Engineer: The target is a DUF2796 domain-containing protein from Betaproteobacteria.

Target sequence: MKYLAVASLASLAACAWLAPPSAVAQGKPHQHGVVKVDVAVEGGQLTVALEAPLDSVVGFERAPRTDAERRTATEALARAREAATLFKPDAAAQCTVAGVEVQAPVLEAGAKDPKGGHAEMEAVYRFQCAQPQQLKNLQVGLFDAFKRIQRIEVQVAAAKGQSKTSLKRPASTVPLQR

Starting minibinder: DREERRRELLAFFERNAEVLRARGDPEAEEELRRFRAKFEATGSPNYFDLFRFFRKNPEYSGLPLGFLRAMQLLEA

Analyst: All structures here are predictions, and the binding verdicts come from scoring their interfaces, not from measurement.

Engineer: The first step puts G62→P and M71→Q into the binder's fourth helix. What happens?

Analyst: The variant is inferior by the score. Neither original residue has a steady target contact, yet the complex becomes uncertain. Proline may strain the helix, but the contacts offer no explanation.

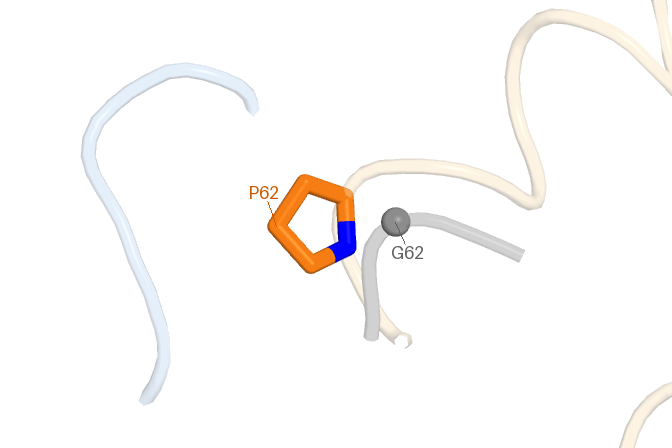
G62→P laid onto the parent's pose, with the old side chain gray and the new orange; target residues, blue in close-ups, are too distant to appear. These views use one predicted model apiece and draw its polar contacts as dashes; the discussion ignores those that don't recur across predictions.

Engineer: What about Y47→L with F48→I, in helix 3?

Analyst: Predicted affinity falls. In the parent, Y47 rests on target V124 and R126, while F48 covers target E101, Q103 and E122 through V124. The variant has no reliable placement. A ring may cover that stretch of sheet better than branched isoleucine, though either substitution could be responsible.

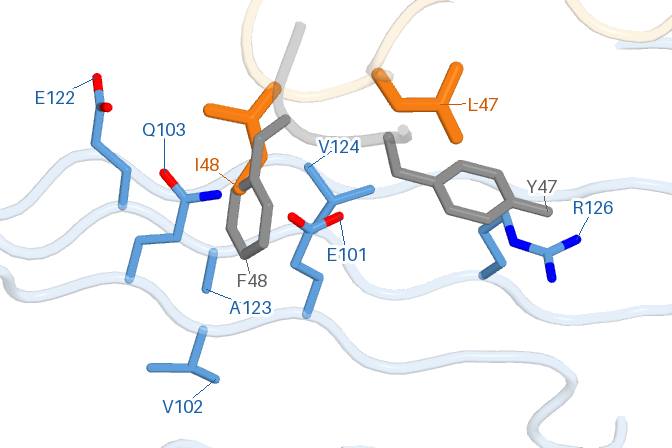
Y47→L and F48→I with target E101, Q103, E122, V124 and R126.

Engineer: And F51→L with K56→L, in the same helix?

Analyst: They are predicted to impair binding severely. F51 lies over target D38, A40, T47 and A49, and K56 makes a backbone hydrogen bond with target Q26. No dependable pose remains. Those small target side chains may need a broad ring to cover them.

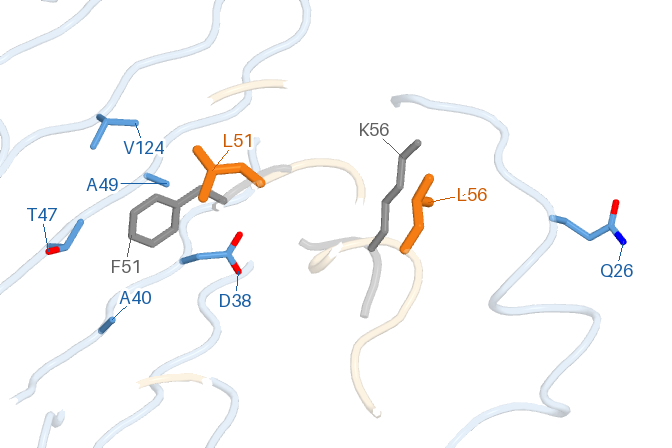
F51→L and K56→L with target Q26, D38, A40, T47 and A49.

Engineer: How do E59→T, in a loop, and L68→K, in helix 4, fare?

Analyst: The pair is far inferior by the score. E59 has no regular partner, while L68 leans against target E42. Lysine might seem a match for that acid, but the binding mode becomes unclear, so nonpolar packing may matter more there.

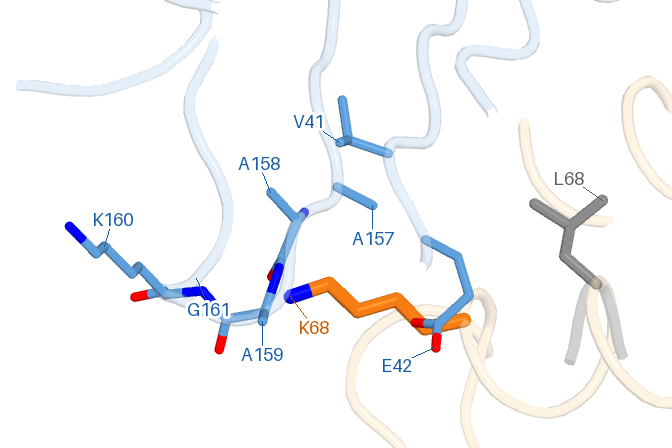
L68→K laid onto the parent's pose, near target V41, E42 and A157 through A159.

Engineer: Next is F51→H with Q72→S.

Analyst: Predicted affinity drops sharply, and the binder's position is unresolved. Histidine keeps a ring at 51, but a smaller, polar one, probably less suited to the target's A40 and A49. Serine also shortens the helix 4 side chain that reaches target Q45, so the cause is ambiguous.

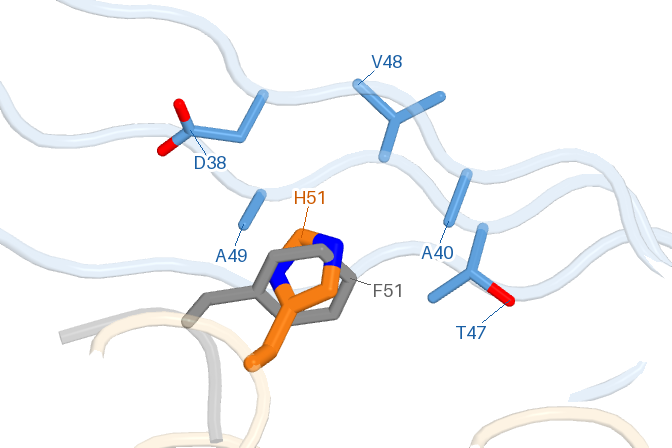
F51→H laid onto the parent's pose, over target D38, A40, T47 and A49.

Engineer: What do F48→K and L68→M do?

Analyst: By the score, this variant is much inferior. F48's ring lies between target E101 and E122, but a lysine offered to those acids yields no trustworthy complex. That again suggests a need for flat packing, although methionine replaces the leucine against target E42 too.

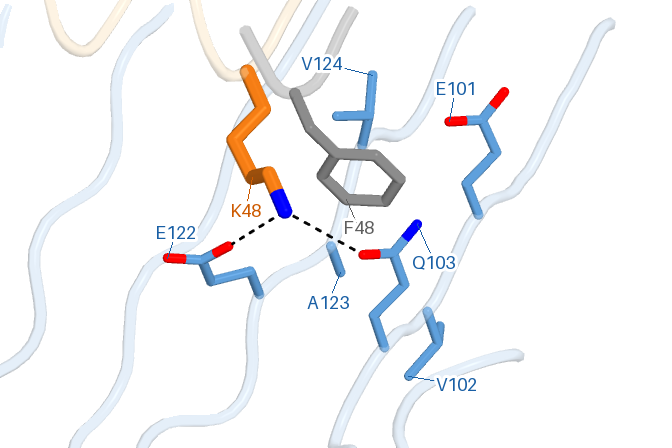
F48→K with target E101 through Q103 and E122 through V124.

Engineer: And K56→D with L68→H?

Analyst: Together they are predicted to impair binding greatly. The residues touching target Q26 and E42 both change, one reversing its charge and the other turning polar. With the pose uncertain, their effects cannot be separated.

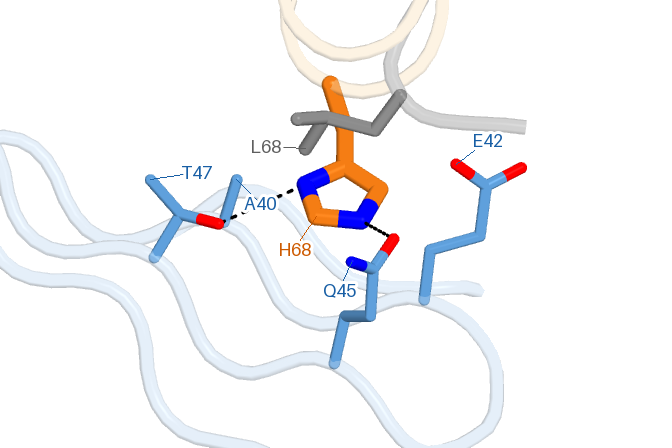
L68→H with target A40, E42, Q45 and T47.

Engineer: What does G62→Q do alone?

Analyst: Predicted affinity rises, making this the new parent. Glycine has no steady partner, whereas glutamine hydrogen-bonds to the backbone of target A158. The pose shifts, and binder L65 gains contact with target A40. Glutamine also favors helices more than glycine does, which may contribute.

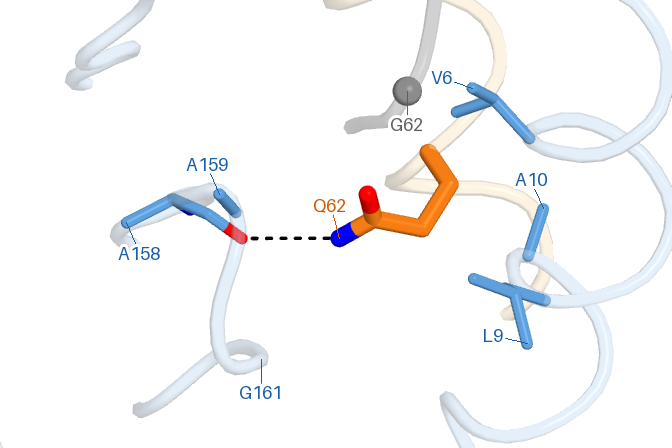
G62→Q with target A158, A159 and G161.

Engineer: On that parent, what about F51→T and L68→A?

Analyst: The result is far inferior by the score. F51 still spans target D38, A40, T47 and A49 in the parent, while L68 only grazes target A40 and T47. Shrinking both leaves no credible arrangement. I suspect the lost ring, but nothing isolates it.

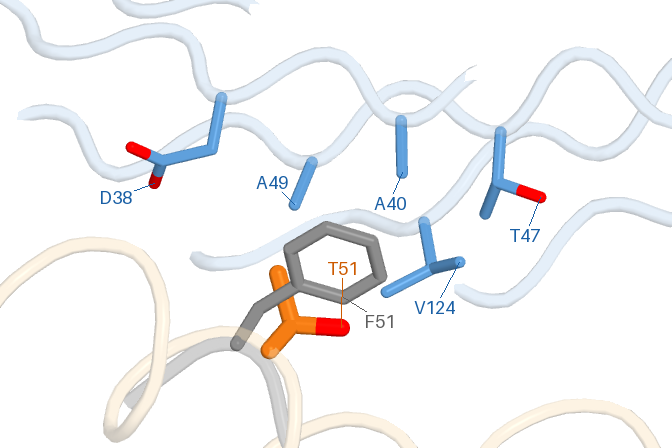
F51→T laid onto the parent's pose, with target D38, A40, T47 and A49.

Engineer: How does K56→E fare on its own?

Analyst: Predicted affinity falls steeply. K56 has no persistent target contact in this parent, so the contacts do not explain why the pose becomes unreliable. Helix 3 faces the target's acidic D38, E51 and E122, and losing a positive charge may weaken longer-range attraction.

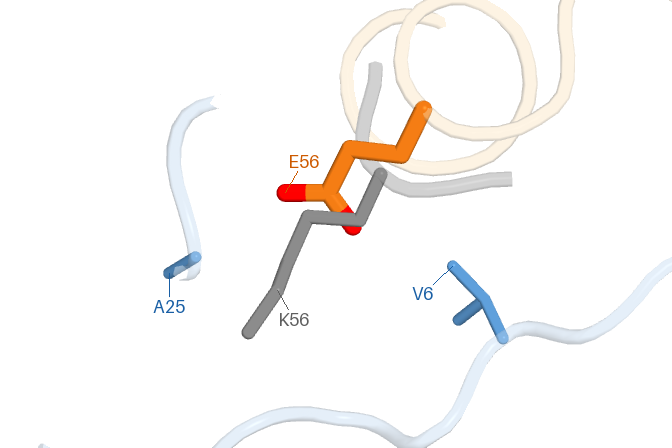
K56→E with target V6 and A25.

Engineer: And E59→P?

Analyst: It is predicted to impair binding heavily. E59 merely brushes target L12, too little to account for the loss of a well-defined complex. Proline restricts the backbone and may distort the loop joining helices 3 and 4.

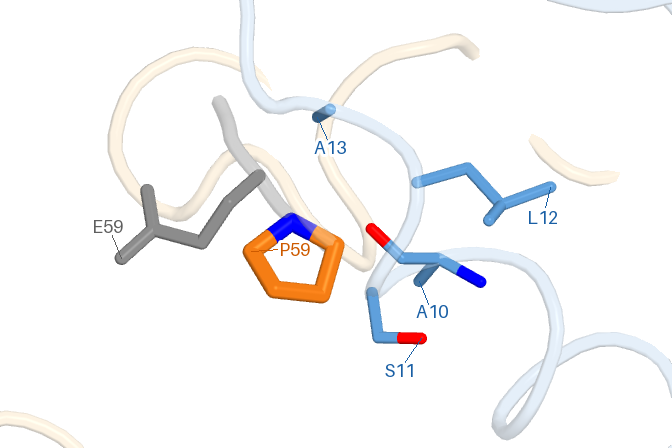
E59→P laid onto the parent's pose, near target A10 through A13.

Engineer: Next come R5→A in helix 1 and F54→W in helix 3.

Analyst: This variant is superior by the score, and both substitutions carry forward. Position 5 has no steady target contact before or after. F54 sits on target D38, Q155 and A157, with a backbone hydrogen bond to Q155. Tryptophan lacks that bond but also reaches target V39 and V156, so its wider ring is the likelier contributor.

As the pose adjusts, binder R52 hydrogen-bonds to target Q103, and binder L63 and P64 meet target Q162 and A157, respectively. Binder F51 leaves target A40, and binder S61 leaves target Q162.

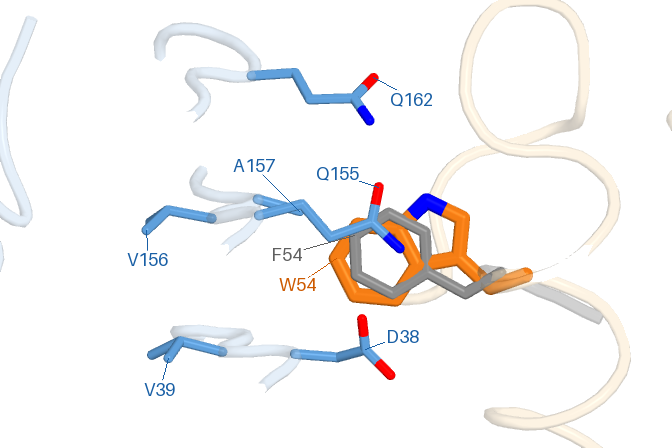
F54→W with target D38, V39 and Q155 through A157.

Engineer: What follows from P58→D in the loop and L65→Q in helix 4?

Analyst: Predicted affinity falls a long way, with no convincing placement. P58 only skims target Q155, Q162 and K164, but L65 nestles against target E42, A157 and A158. Polar glutamine probably suits those alanines poorly, and removing proline could also loosen the loop.

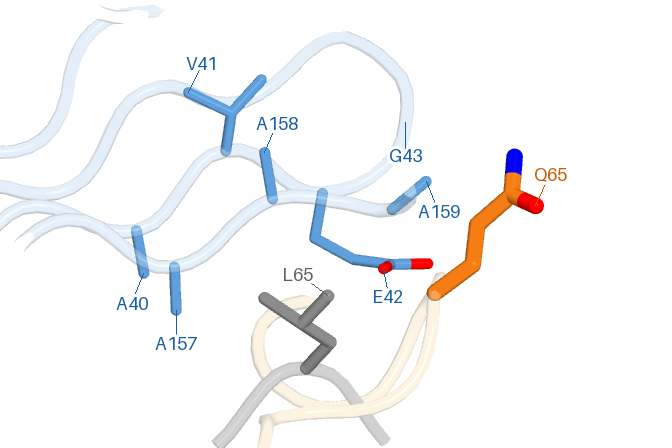
L65→Q laid onto the parent's pose, with target A40, E42, A157 and A158.

Engineer: What about Y47→L again, now with E75→D in helix 4?

Analyst: The pair is predicted to improve binding and joins the parent. Leucine keeps tyrosine's contacts with target V124 and R126, and aspartate keeps the salt bridge to R126. The binder moves, restoring its F51 contact with target A40 and its S61 hydrogen bond to target Q162, while its L63, P64 and Q72 lose packing.

Neither substitution can take sole credit. Still, position 47 evidently needs no ring here, which points toward F48→I in the earlier pairing, though that parent differs.

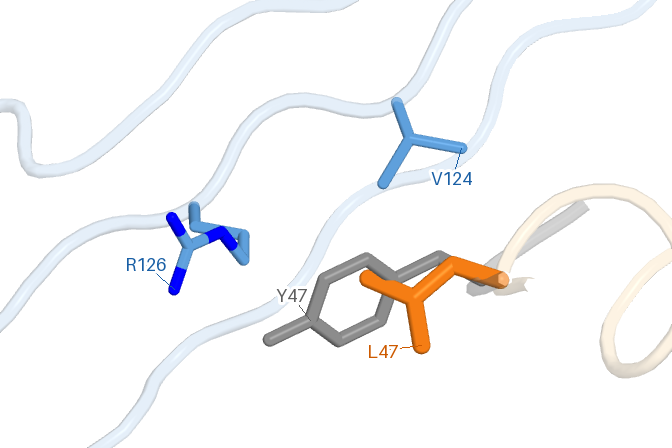
Y47→L with target V124 and R126, the old binder laid onto the new pose.

Engineer: And R23→N in helix 1, with L47→W?

Analyst: That is much inferior by the score. Neither residue at 23 engages the target steadily. Tryptophan keeps target V124 but trades R126 for target T47, and the pose shifts. Binder W54, L65 and Q72 gain contacts, but three others disappear: binder R52 with target Q103, binder W54 with target V39, and binder R55's salt bridge with target E122. The bulky ring may push helix 3 out of place.

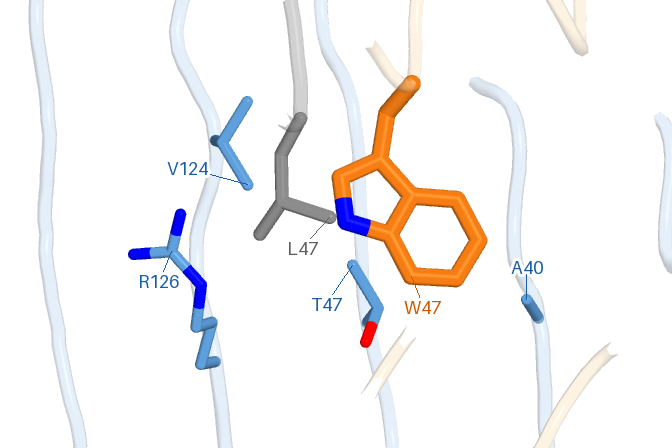
L47→W with target A40, T47, V124 and R126.

Engineer: How do R52→D and W54→S turn out?

Analyst: Predicted affinity plunges. In the parent, R52 hydrogen-bonds to target Q103 and forms a salt bridge with target E122. The variant adopts a different pose, where aspartate pairs with target K28 and K36 but sits near the like-charged target E51. Serine hydrogen-bonds to target Q155, giving up tryptophan's broad packing. The new polar contacts apparently cannot make up for those losses.

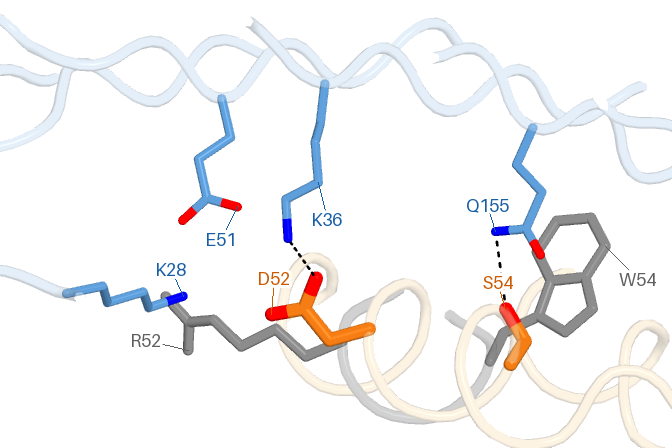
R52→D and W54→S with target K28, K36, E51 and Q155, the old binder laid onto the new pose.

Engineer: What about S44→E, in a loop, with Q72→A?

Analyst: The variant is superior by the score and is kept. Position 44 has no steady partner either way. Q72's hydrogen bond to the backbone of target E42 gives way to a faint alanine contact with target Q45. The contacts do not explain the gain; alanine may stabilize helix 4.

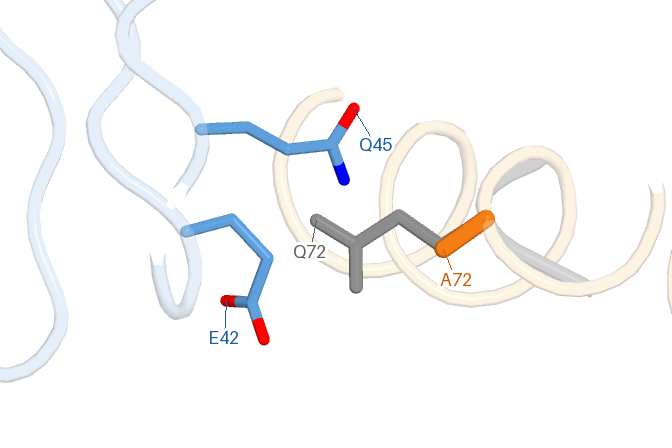
Q72→A with target E42 and Q45.

Engineer: Which design is best overall?

Analyst: That one, carrying R5→A, S44→E, Y47→L, F54→W, G62→Q, Q72→A and E75→D. It is far superior to the start by the score, and its predicted interface is confident.

Final sequence: DREEARRELLAFFERNAEVLRARGDPEAEEELRRFRAKFEATGEPNLFDLFRFWRKNPEYSQLPLGFLRAMALLDA

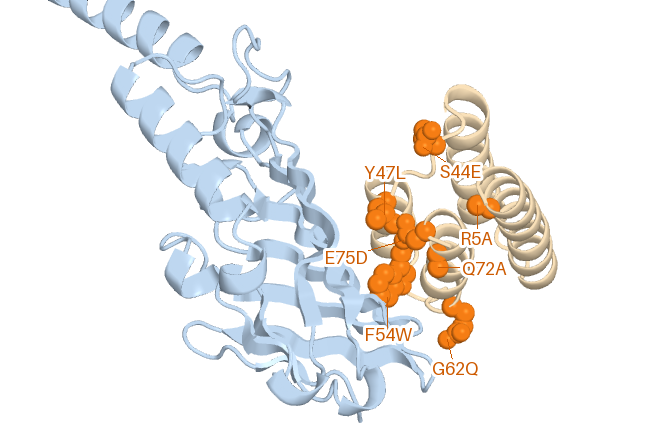
The final complex, with the target pale blue, the binder pale orange and side chains that differ from the start as orange spheres.

Engineer: So what does this target want from a binder?

Analyst: The predictions favor nonpolar side chains laid across its strands, supported by arginines facing its acids. In helix 3, that means F48 over target E122 through V124, F51 over target A40 and A49, a broad W54 on target V39 and Q155 through A157, and a modest L47 on target V124 and R126. Binder R52 pairs with target E122, and binder R55 with target D38, E51 and E122.

Beyond that helix, binder S61 hydrogen-bonds to target Q162, L65 covers target A40, A157 and A158, and L68 and R69 meet target E42, the arginine through a salt bridge. Glutamine is favored at 62, although its hydrogen bond is not among the final contacts. R55, S61 and R69 are never varied, so the case for them rests on contacts alone.

The predictions disfavor glutamate at 56 and proline at 59, each tried alone. On the weaker evidence of paired substitutions, they also argue against smaller or polar residues at 48, 51, 54, 65 and 68, an acid at 52, proline at 62 and tryptophan at 47.